# Nanobody mutations at a histidine kinase interface

The target is a histidine kinase from Alphaproteobacteria, possibly a single domain of it.

Target sequence: MTLGGDGTAAFGRPGGESSRKACTRPIDLAHLSRQTLGDREIEREVLDLFVQQAVSVCDQLGAASPVERLRLAHALKGAARGVGAFAIADCVGRIETQPDDSGAVRHLSALIEEARDFIASISR

Starting nanobody, numbered sequentially along the chain: EVQVVESGGGLVQPGGSLRLSCAASGFLSSYISLAMAWYRQAPGNQHERVAIIRSNGITHYPDSVKGRFTISRDNAKNTGYLQMNSLKSEDTAVYYCARLVIDGSTFRILTYWGQGTQVTVSS

Here is the predicted structure of the unmutated complex.
């Protein structure tokens, strides 16, 4: 049996750079607010629709043919731009133009999870 | 083209009631309704939202009108309503209806405003 983790083992020095809040937001809330009258309840409804679309596309991309992958990416790009998810829009834009970039699909999945977490954090 | 038209404004004494209507036409079949809201603006003030009803039927009101104003909709007529009871002089404003939709074919968010209807509460 190993000791329950080694909370003291291998304390590496953290290479810390300051976090940058404004540059890391998954959703540009200023953009979304302009689209939705600055109304938090309307914004929440739009974000719920976007999350449903984004998860559906992400689930389908792994098994999609190249033609289907392009169609799915194009649709998600439009949705992402509509709600202000510009990192996601940029990522699917790369998938549209470079369909053999498997790293872009993994990156998209991570971006969608970041967006889901962000939306949950602002909905409380 | 899309039209949003408010009606039902007018002059009323304090304590009175008015019912505003918000009729919409010209929505494309691809449009999905997200919300309808009522805003008001008195001279020198910013727009204030006084009611919202979302597509799921949930409503919200600010404290200034809660208990006095009721928003509702009739989806068959594509028309929404604001029932205003126990009106006060501070309710005097131009009232605007906003219709928020998303175009399901392009996923664009679109907001349509009416031109407003005047409500005047004066003793």
């Amino acid at each position: 049996m190993t000791l329950g983790g080694d909370g003291t083992a291998a304390f590496g020095r953290p290479g810390g750079e300051s976090s940058r809040k404004a540059c890391t937001r998954p959703i540009d809330l200023a953009h979304l607010s302009r689209q939705t009258l600055g109304d938090r309840e309307i914004e929440r409804e739009v974000l719920d629709l976007f999350v449903q679309q984004a998860v559906s596309v992400c689930d389908q991309l792994g098994a999609a043919s190249p033609v289907e992958r392009l169609r799915l990416a194009h649709a998600l790009k439009g949705a992402a731009r509509g709600v202000g998810a510009f990192a996601i829009a940029d990522c699917v834009g790369r998938i549209e133009t470079q369909p053999d970039d498997s790293g872009a699909v993994r990156h998209l999945s991570a971006l969608i999870e970041e967006a889901r977490d962000f939306i949950a954090s602002i909905s409380r | 083209e899309v039209q949003v038209v408010e009606s039902g404004g007018g002059l009323v004494q304090p304590g009175g009631s008015l019912r505003l209507s918000c009729a919409a036409s010209g929505f494309l079949s691809s449009y999905i309704s997200l919300a309808m809201a009522w805003y008001r603006q008195a001279p020198g003030n910013q727009h204030e939202r006084v009611a919202i009803i979302r597509s799921n039927g949930i409503t919200h009101y600010p404290d200034s009108v809660k208990g006095r104003f009721t928003i509702s909709r009739d989806n068959a007529k594509n028309t929404g309503y604001l029932q205003m009871n126990s009106l006060k002089s501070e309710d005097t404003a131009v009232y605007y209806c906003a219709r928020l939709v998303i175009d399901g074919s392009t996923f664009r968010i679109l907001t349509y405003w009416g031109q407003g209807t005047q409500v005047t509460v004066s003793s």

All structures and binding outcomes here are computed predictions, and none has been measured.

## The CDR loops against the target's helices

The binder's Phe107 rests on target Leu49, Phe50 and Ala79, Ile109 on target Gln35 and Val46, and Ile102 grazes target Leu49. Is predicted binding up, down or flat after p.Ile102Val, p.Phe107Trp and p.Ile109His?

Down, so the starting design remains the current lead. No reliable pose emerges. A larger ring and a polar histidine may fit these mostly hydrophobic contacts poorly, but their effects cannot be separated.

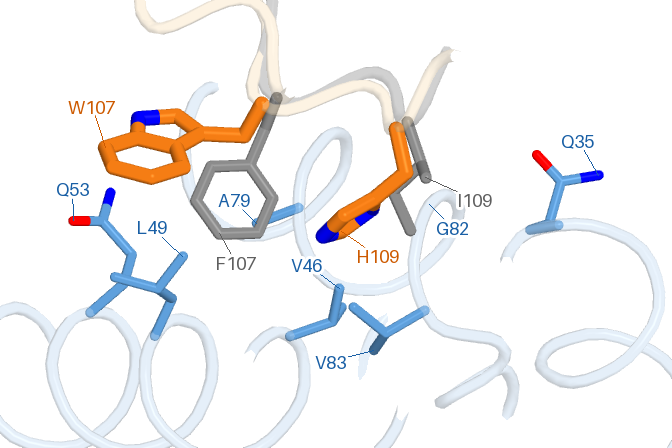
Mutations p.Phe107Trp and p.Ile109His are overlaid near target Gln35, Val46, Leu49 and Ala79, with old side chains gray, new ones orange and target residues blue. The close-ups each come from a single predicted structure, whose polar contacts are dashed; the description keeps to bonds found in a majority of the models.

The binder's Arg54 leans on target Glu41, Thr111 brushes target Gln35 and Leu37, and Phe107 occupies its hydrophobic patch. True or false: the mutant with p.Arg54Asn, p.Phe107Tyr and p.Thr111Phe is predicted to bind less tightly than the current lead?

True, it is predicted to bind less tightly. Its placement is uncertain, so contacts cannot explain why. One possible cost is burying tyrosine's hydroxyl among nonpolar groups.

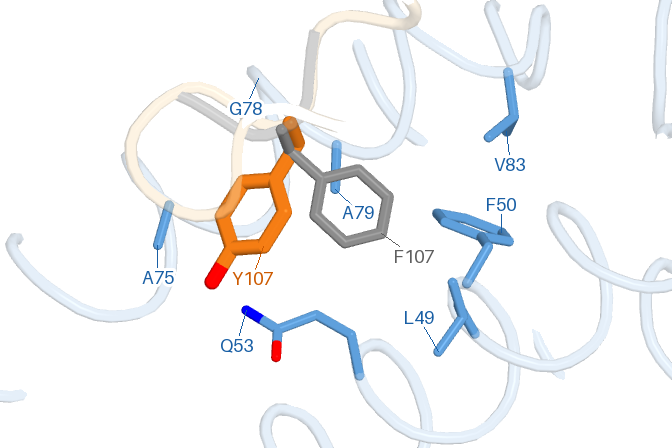
Mutation p.Phe107Tyr is overlaid near target Leu49, Phe50, Gln53 and Ala79.

The binder's Ala35 and Ile52 both lie against target Ile42, while Ile102 just reaches target Leu49. Do p.Ala35Pro, p.Ile52Arg and p.Ile102Phe leave predicted binding better or worse than the current lead's?

Far worse, with no dependable pose. Proline removes a backbone hydrogen-bond donor and arginine brings a long, charged side chain, so either might disturb the fit around target Ile42.

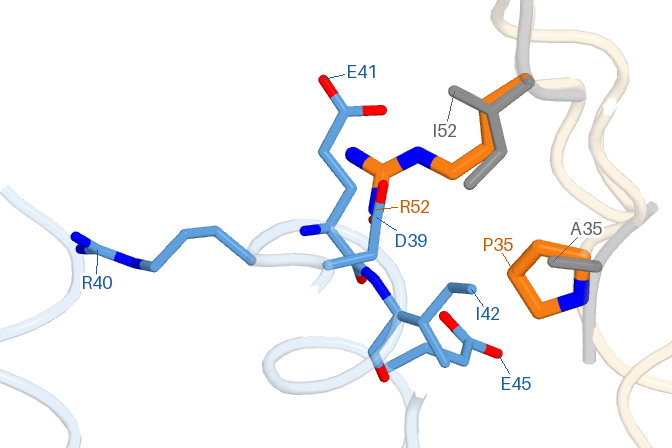
Mutations p.Ile52Arg and p.Ala35Pro are overlaid near target Asp39, Glu41 and Ile42.

The binder's Ser55 hydrogen-bonds to target Glu45, Arg54 meets target Glu41, and Leu34 skims target Glu45, Val46 and Leu49. Is any binding benefit predicted from p.Leu34Gly, p.Arg54Met and p.Ser55Pro?

None; the set is a predicted liability, and the mutant cannot be placed with confidence. Losing a hydroxyl and a positive charge beside two glutamates may matter, as may changes in loop shape from glycine and proline.

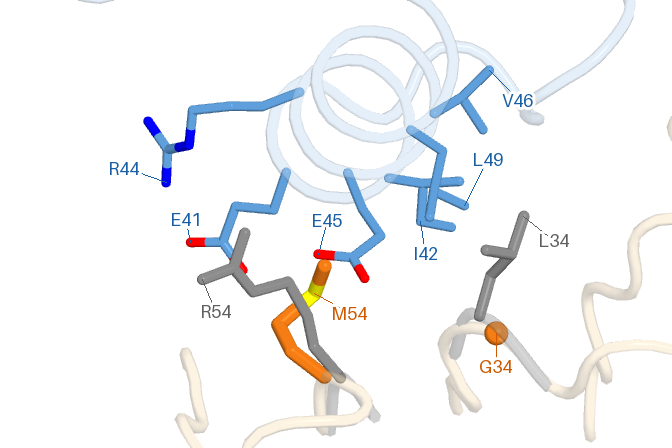
Mutations p.Arg54Met and p.Leu34Gly are overlaid near target Glu41, Glu45 and Val46.

## The rim of the interface

The binder's Leu34 lightly touches the target helix around Val46, His60 has no steady partner, and Thr106 grazes target Gly78. Is modelled binding up, down or flat after p.Leu34Val, p.His60Lys and p.Thr106His?

About flat, and the mutations are not kept. Val34 settles against target Glu45 and Val46, Lys60 reaches target Glu41, and His106 stays marginal. The binder's Arg54 gains a salt bridge to target Glu45, but Ala35 loses target Ile42 and Phe107 loses target Leu49. The gains and losses may cancel.

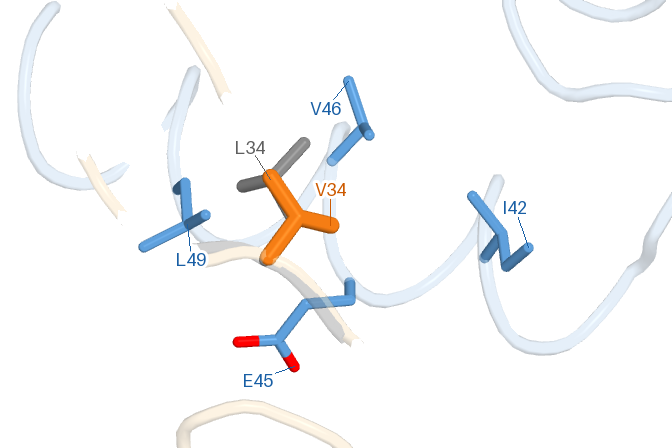
Mutation p.Leu34Val is shown with target Ile42, Glu45, Val46 and Leu49.

The binder still has Arg54 on target Glu41, Thr106 near target Gly78, and Phe107 on target Leu49, Phe50 and Ala79. True or false: p.Arg54Tyr, p.Thr106Ile and p.Phe107His together weaken predicted binding?

True, and no trustworthy pose results. Histidine is smaller and more polar than phenylalanine and may suit the hydrophobic patch less well, although this mutant isolates none of its three mutations.

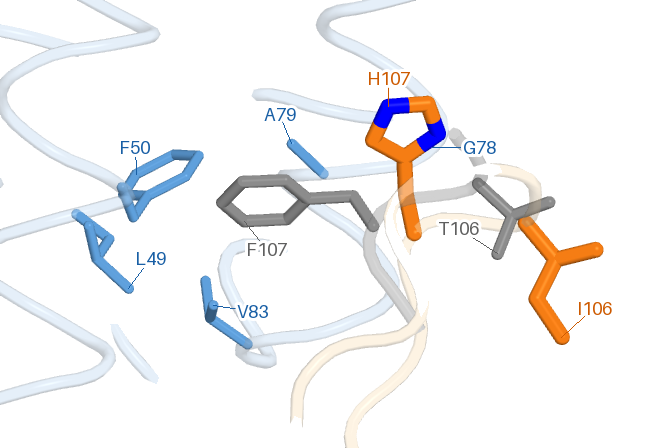
Mutations p.Phe107His and p.Thr106Ile are overlaid near target Leu49, Phe50, Gly78 and Ala79.

The binder's Ile32 and Ile58 make no lasting target contact, and Thr111 only brushes target Gln35 and Leu37. Is any binding benefit expected from p.Ile32Arg, p.Ile58Ser and p.Thr111Val?

Yes, a predicted benefit, and this mutant becomes the current lead. Arg32 lies against target Leu49, Ser58 hydrogen-bonds to target Glu41, and Val111 presses on target Leu37. Each could contribute: arginine's stem offers nonpolar surface, serine gives a carboxylate a donor, and valine replaces threonine's hydroxyl with a methyl beside a leucine.

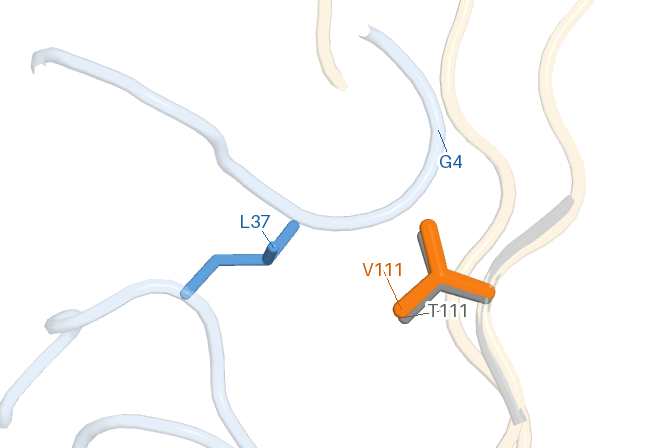
Mutation p.Thr111Val is shown with target Gly4 and Leu37.

## The acidic patch and its hydrophobic neighbours

In the current lead, Arg54 forms salt bridges with target Asp39 and Glu41 and, like Ala35, touches target Ile42. Thr106 grazes target Gly78. Do p.Ala35Ser, p.Arg54Thr and p.Thr106Ser leave predicted binding better or worse?

Far worse, with no reliable placement. Threonine is probably too short to cover the surface that arginine spans, and serine at 35 adds polarity beside a hydrophobic target residue.

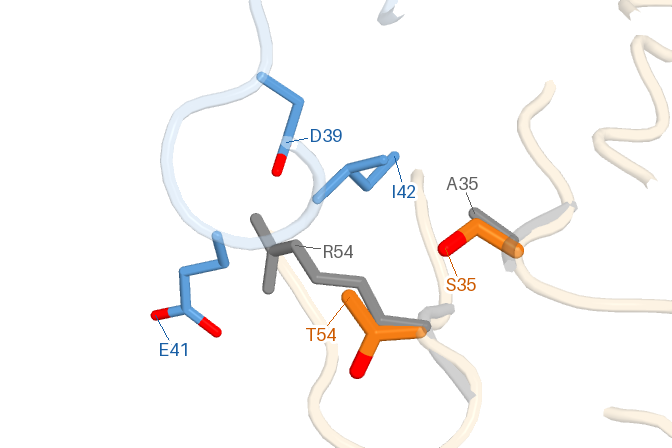
Mutations p.Arg54Thr and p.Ala35Ser are overlaid near target Asp39, Glu41 and Ile42.

The binder's Arg54 holds those same salt bridges, Leu100 contacts target Thr36 and Ile42, and Ile109 contacts target Gln35 and Val46. Is computed binding up, down or flat after p.Arg54Tyr, p.Leu100Tyr and p.Ile109Val?

Up, and all three join the current lead. Tyr54 lies across target Asp39, Glu41 and Ile42, hydrogen-bonding to the aspartate. Tyr100 spans target Leu37 and Ile42, while Val109 keeps isoleucine's partners and adds a backbone hydrogen bond to target Gln35. Ile102 now engages target Val46 and Leu49, though Ile52 loses target Asp39 and Ser58 loses its hydrogen bond.

Broad aromatic packing may make up for the lost salt bridges. The earlier setback involving p.Arg54Tyr may therefore reflect its companion mutations or its different background.

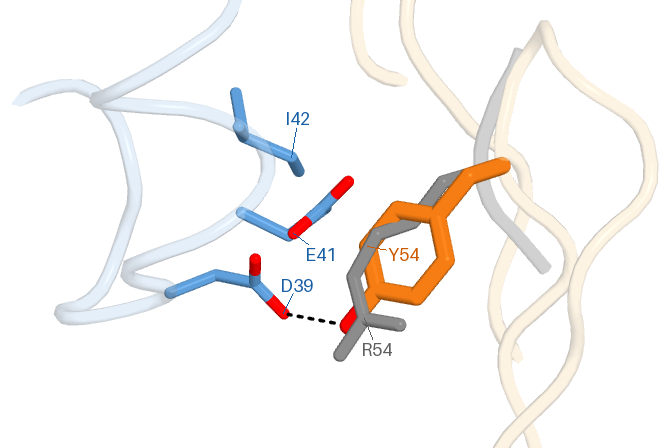
Mutation p.Arg54Tyr is shown with target Asp39, Glu41 and Ile42.

The binder's Leu28 has no steady target contact, Asn56 skims target Glu41, and Ile102 sits on target Val46 and Leu49. True or false: the mutant with p.Leu28Pro, p.Asn56Ser and p.Ile102Leu is predicted to bind less tightly than the current lead?

False; it is predicted to bind more tightly and becomes the current lead. Pro28 and Ser56 add no contacts, and Leu102 keeps only target Val46. Elsewhere, Leu34 gains target Val46, Ser58 recovers its bond to target Glu41, and Phe107 gives up a contact with target Gln53. These contacts do not clearly explain the gain, which might come from loop shape.

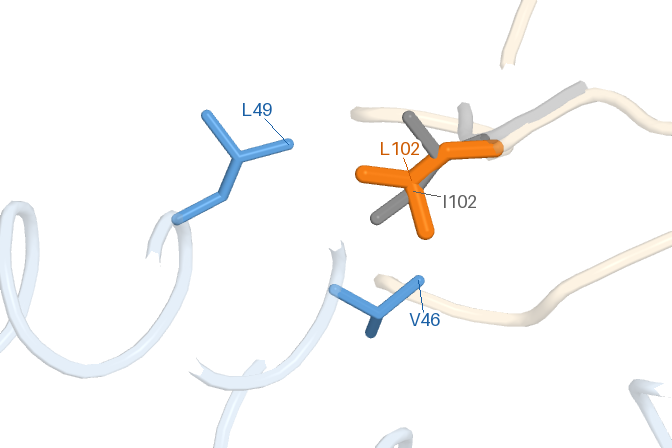
Mutation p.Ile102Leu is shown with target Val46 and Leu49.

The binder's Leu34 now meets target Ile42, Glu45 and Val46, Tyr54 bonds to target Asp39, and Tyr100 spans target Leu37 and Ile42. Do p.Leu34Asn, p.Tyr54Arg and p.Tyr100Leu leave modelled binding better or worse?

Far worse. The pose shifts, with Arg54 forming salt bridges to target Glu41 and Asp48. Asn34 hardly reaches target Glu45, and Leu100 retains only target Ile42. The binder's Arg32, Ala35 and Ser58 lose their former partners, while Ala35, Arg49 and Ile52 move onto target glutamates. New salt bridges apparently do not repay the lost hydrophobic fit.

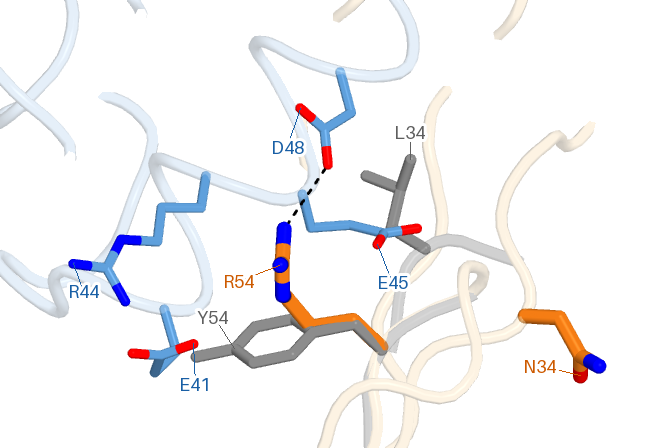
Mutations p.Tyr54Arg and p.Leu34Asn are shown with target Glu41, Arg44, Glu45 and Asp48.

The binder's Leu102 touches target Val46, Arg108 skims target His31, Gln35 and Gly82, and Val109 nestles against target Gln35 and Thr36. Is any binding benefit predicted from p.Leu102Arg, p.Arg108Tyr and p.Val109Tyr?

None; they are a large predicted liability, and the pose is unresolved. A charge beside target Val46 and a bulky ring in valine's place are both plausible causes.

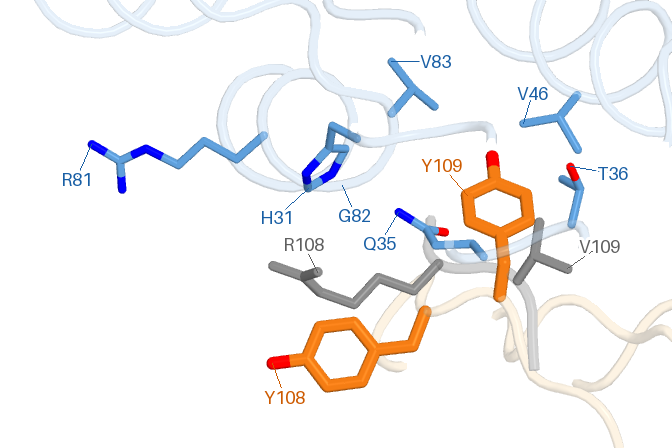
Mutations p.Val109Tyr and p.Arg108Tyr are overlaid near target His31, Gln35, Thr36 and Gly82.

The binder's Tyr54 covers target Asp39, Glu41 and Ile42, Tyr100 covers target Leu37 and Ile42, and Arg108 makes only glancing contacts. Is predicted binding up, down or flat after p.Tyr54Arg, p.Tyr100Leu and p.Arg108Glu?

Down. Arg54 regains salt bridges to target Asp39 and Glu41, Leu100 meets target Thr36 and Leu37, and Glu108 grazes target Gln35. The binder's Tyr39 and Trp113 pick up target Leu37, Val109 replaces Leu102 on target Val46, and Leu34 loses target Glu45. The result fits a preference for the tyrosine pair, though the charge reversal at 108 could also cost something.

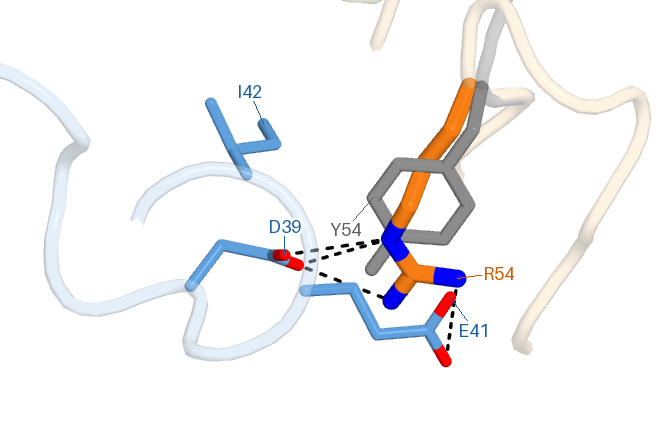
Mutation p.Tyr54Arg is shown with target Asp39, Glu41 and Ile42.

## CDR3 and the adjoining contacts

The binder's Phe107 sits among target Val46, Leu49, Phe50, Ala79 and Val83. Thr106 brushes target Gly78, Ala79 and Gly82, and Val111 rests on target Leu37. True or false: p.Thr106Leu, p.Phe107Tyr and p.Val111Leu together loosen predicted binding?

True, and by a wide margin. Tyr107 hydrogen-bonds to target Gln53 but leaves target Leu49, Leu106 remains peripheral, and Leu111 scarcely reaches target Leu37. Although Val109 gains contacts, Leu34 and Leu102 lose target Val46 and Ala35 loses target Ile42. The larger side chains may unseat the binder from this helix.

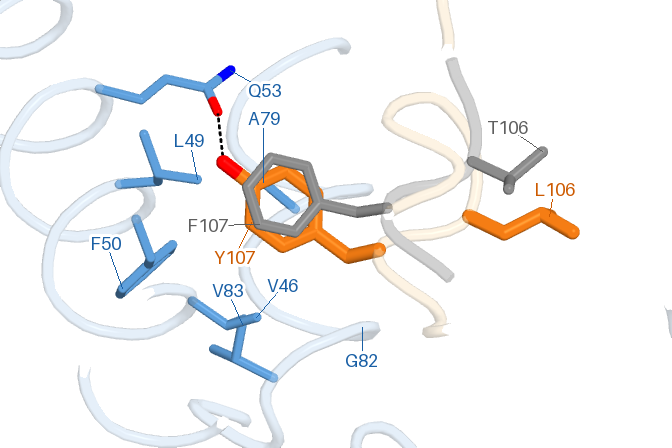
Mutations p.Phe107Tyr and p.Thr106Leu are shown with target Val46, Leu49, Phe50, Gln53 and Gly82.

The binder's Ser58 hydrogen-bonds to target Glu41, Val109 fits against target Gln35 and Thr36, and Val111 meets target Leu37. Do p.Ser58Lys, p.Val109Ser and p.Val111Gln leave expected binding better or worse?

Far worse. Lys58 forms a salt bridge with target Glu41, and Gln111 still touches target Leu37. Ser109 bonds to the backbone of target Gln35 but loses valine's packing. Making both valines polar probably sacrifices more than the salt bridge returns.

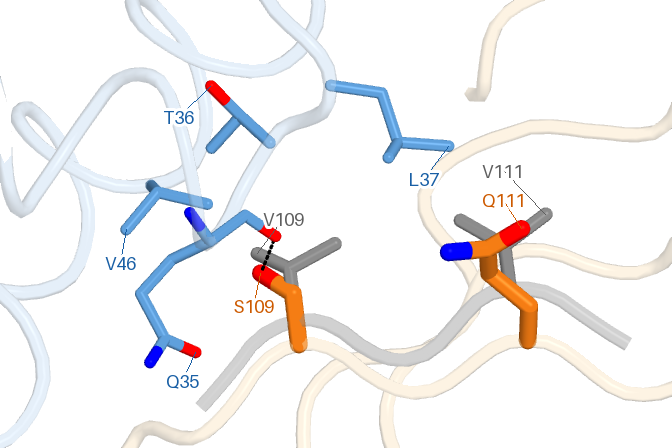
Mutations p.Val109Ser and p.Val111Gln are shown with target Gln35, Thr36, Leu37 and Val46.

The binder's Tyr54 bonds to target Asp39, while Val109 and Val111 line the target from Gln35 to Leu37. Is any binding benefit computed for p.Tyr54Arg, p.Val109Thr and p.Val111Arg?

None; predicted binding falls steeply. Arg54 pairs with target Glu45 but approaches the like charge of target Arg44. Thr109 hydrogen-bonds to target Gln35 and touches target Thr36, Leu37 and Ile42. Arg111 lies on target Leu37, and Ala35 loses target Ile42. Charge repulsion and polar groups on nonpolar surface may outweigh the added bonding.

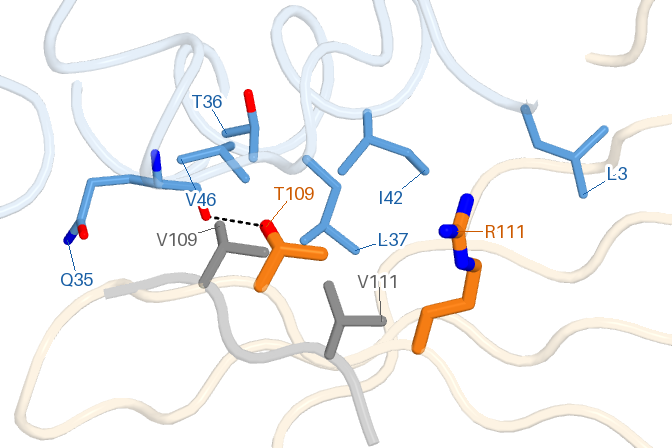
Mutations p.Val109Thr and p.Val111Arg are shown with target Gln35, Thr36, Leu37 and Ile42.

The binder's Arg32 leans on target Leu49, Tyr54 bonds to target Asp39, and Tyr100 bridges target Leu37 and Ile42. Is modelled binding up, down or flat after p.Arg32Ser, p.Tyr54Phe and p.Tyr100Asn?

Sharply down. Ser32 has no steady partner, Phe54 lies on target Glu41, Ile42 and Glu45 without the hydrogen bond, and Asn100 keeps only target Ile42. The binder's His60 and Leu102 gain contacts, but Ala35 loses its packing and Ser58 and Val109 lose hydrogen bonds. Tyrosine's hydroxyl may help position CDR2, although the two shortened side chains could equally explain the fall.

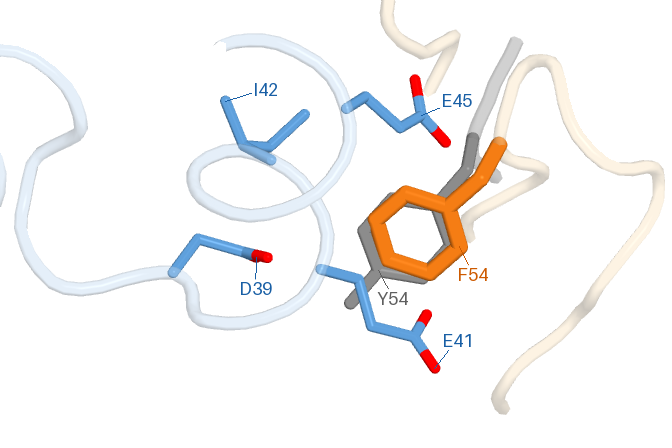
Mutation p.Tyr54Phe is shown with target Asp39, Glu41, Ile42 and Glu45.

The binder's Leu34, Leu102 and Phe107 converge on target Val46, with Phe107 also reaching target Leu49, Phe50, Ala79 and Val83. True or false: the mutant with p.Leu34Ile, p.Leu102Phe and p.Phe107Asn is predicted to bind less tightly than the current lead?

True; predicted binding is much weaker, and no pose is convincing. A small, polar asparagine probably cannot replace the ring in this hydrophobic patch, and reshaping both leucines may add to the loss.

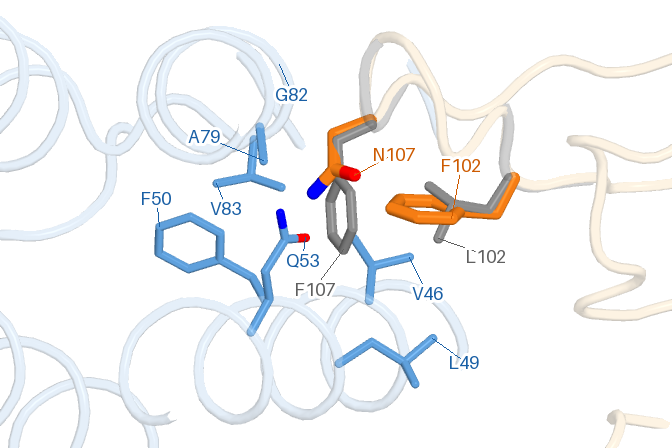
Mutations p.Phe107Asn and p.Leu102Phe are overlaid near target Val46, Leu49, Phe50, Ala79 and Val83.

## The whole interface

The best design carries p.Leu28Pro, p.Ile32Arg, p.Arg54Tyr, p.Asn56Ser, p.Ile58Ser, p.Leu100Tyr, p.Ile102Leu, p.Ile109Val and p.Thr111Val. It is predicted to bind far better than the starting nanobody, and its interface is modelled with confidence.

Final sequence: EVQVVESGGGLVQPGGSLRLSCAASGFPSSYRSLAMAWYRQAPGNQHERVAIIYSSGSTHYPDSVKGRFTISRDNAKNTGYLQMNSLKSEDTAVYYCARYVLDGSTFRVLVYWGQGTQVTVSS

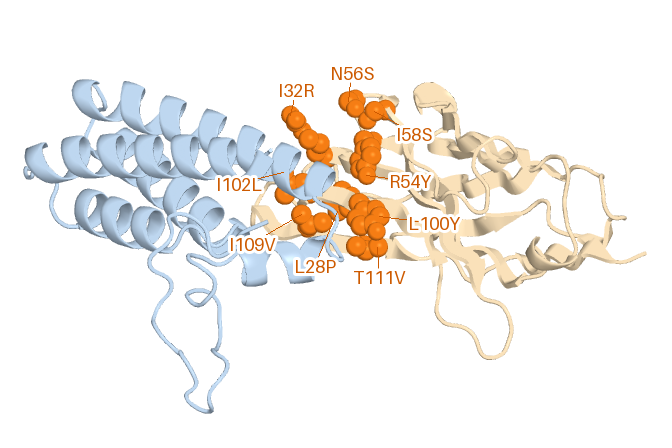
The final complex shows the target in pale blue and the binder in pale orange, with side chains that differ from the start as orange spheres.

Because the mutations come in groups, preferences at single positions are inferences. The predictions favor a hydrophobic centre, with binder Phe107 among target Val46, Leu49, Phe50, Ala79 and Val83, leucines at 34 and 102 on target Val46, and a small Ala35 against target Ile42. Beside it, they favor binder Tyr100 across target Leu37 and Ile42, and compact valines at 109 and 111 along target Gln35 to Leu37.

At the acidic patch, they favor neutral hydrogen-bond donors: binder Tyr54, Ser55 and Ser58 for target Asp39, Glu45 and Glu41, respectively. The binder's framework Arg49 supplies a salt bridge to target Asp39, and its Arg32 extends the packing onto target Leu49.

The predictions disfavor mutants that replace binder Phe107, put polar or bulky groups at 109 or 111, or lose the tyrosines at 54 and 100. They also argue against trading hydrophobic packing for an extra salt bridge or hydrogen bond.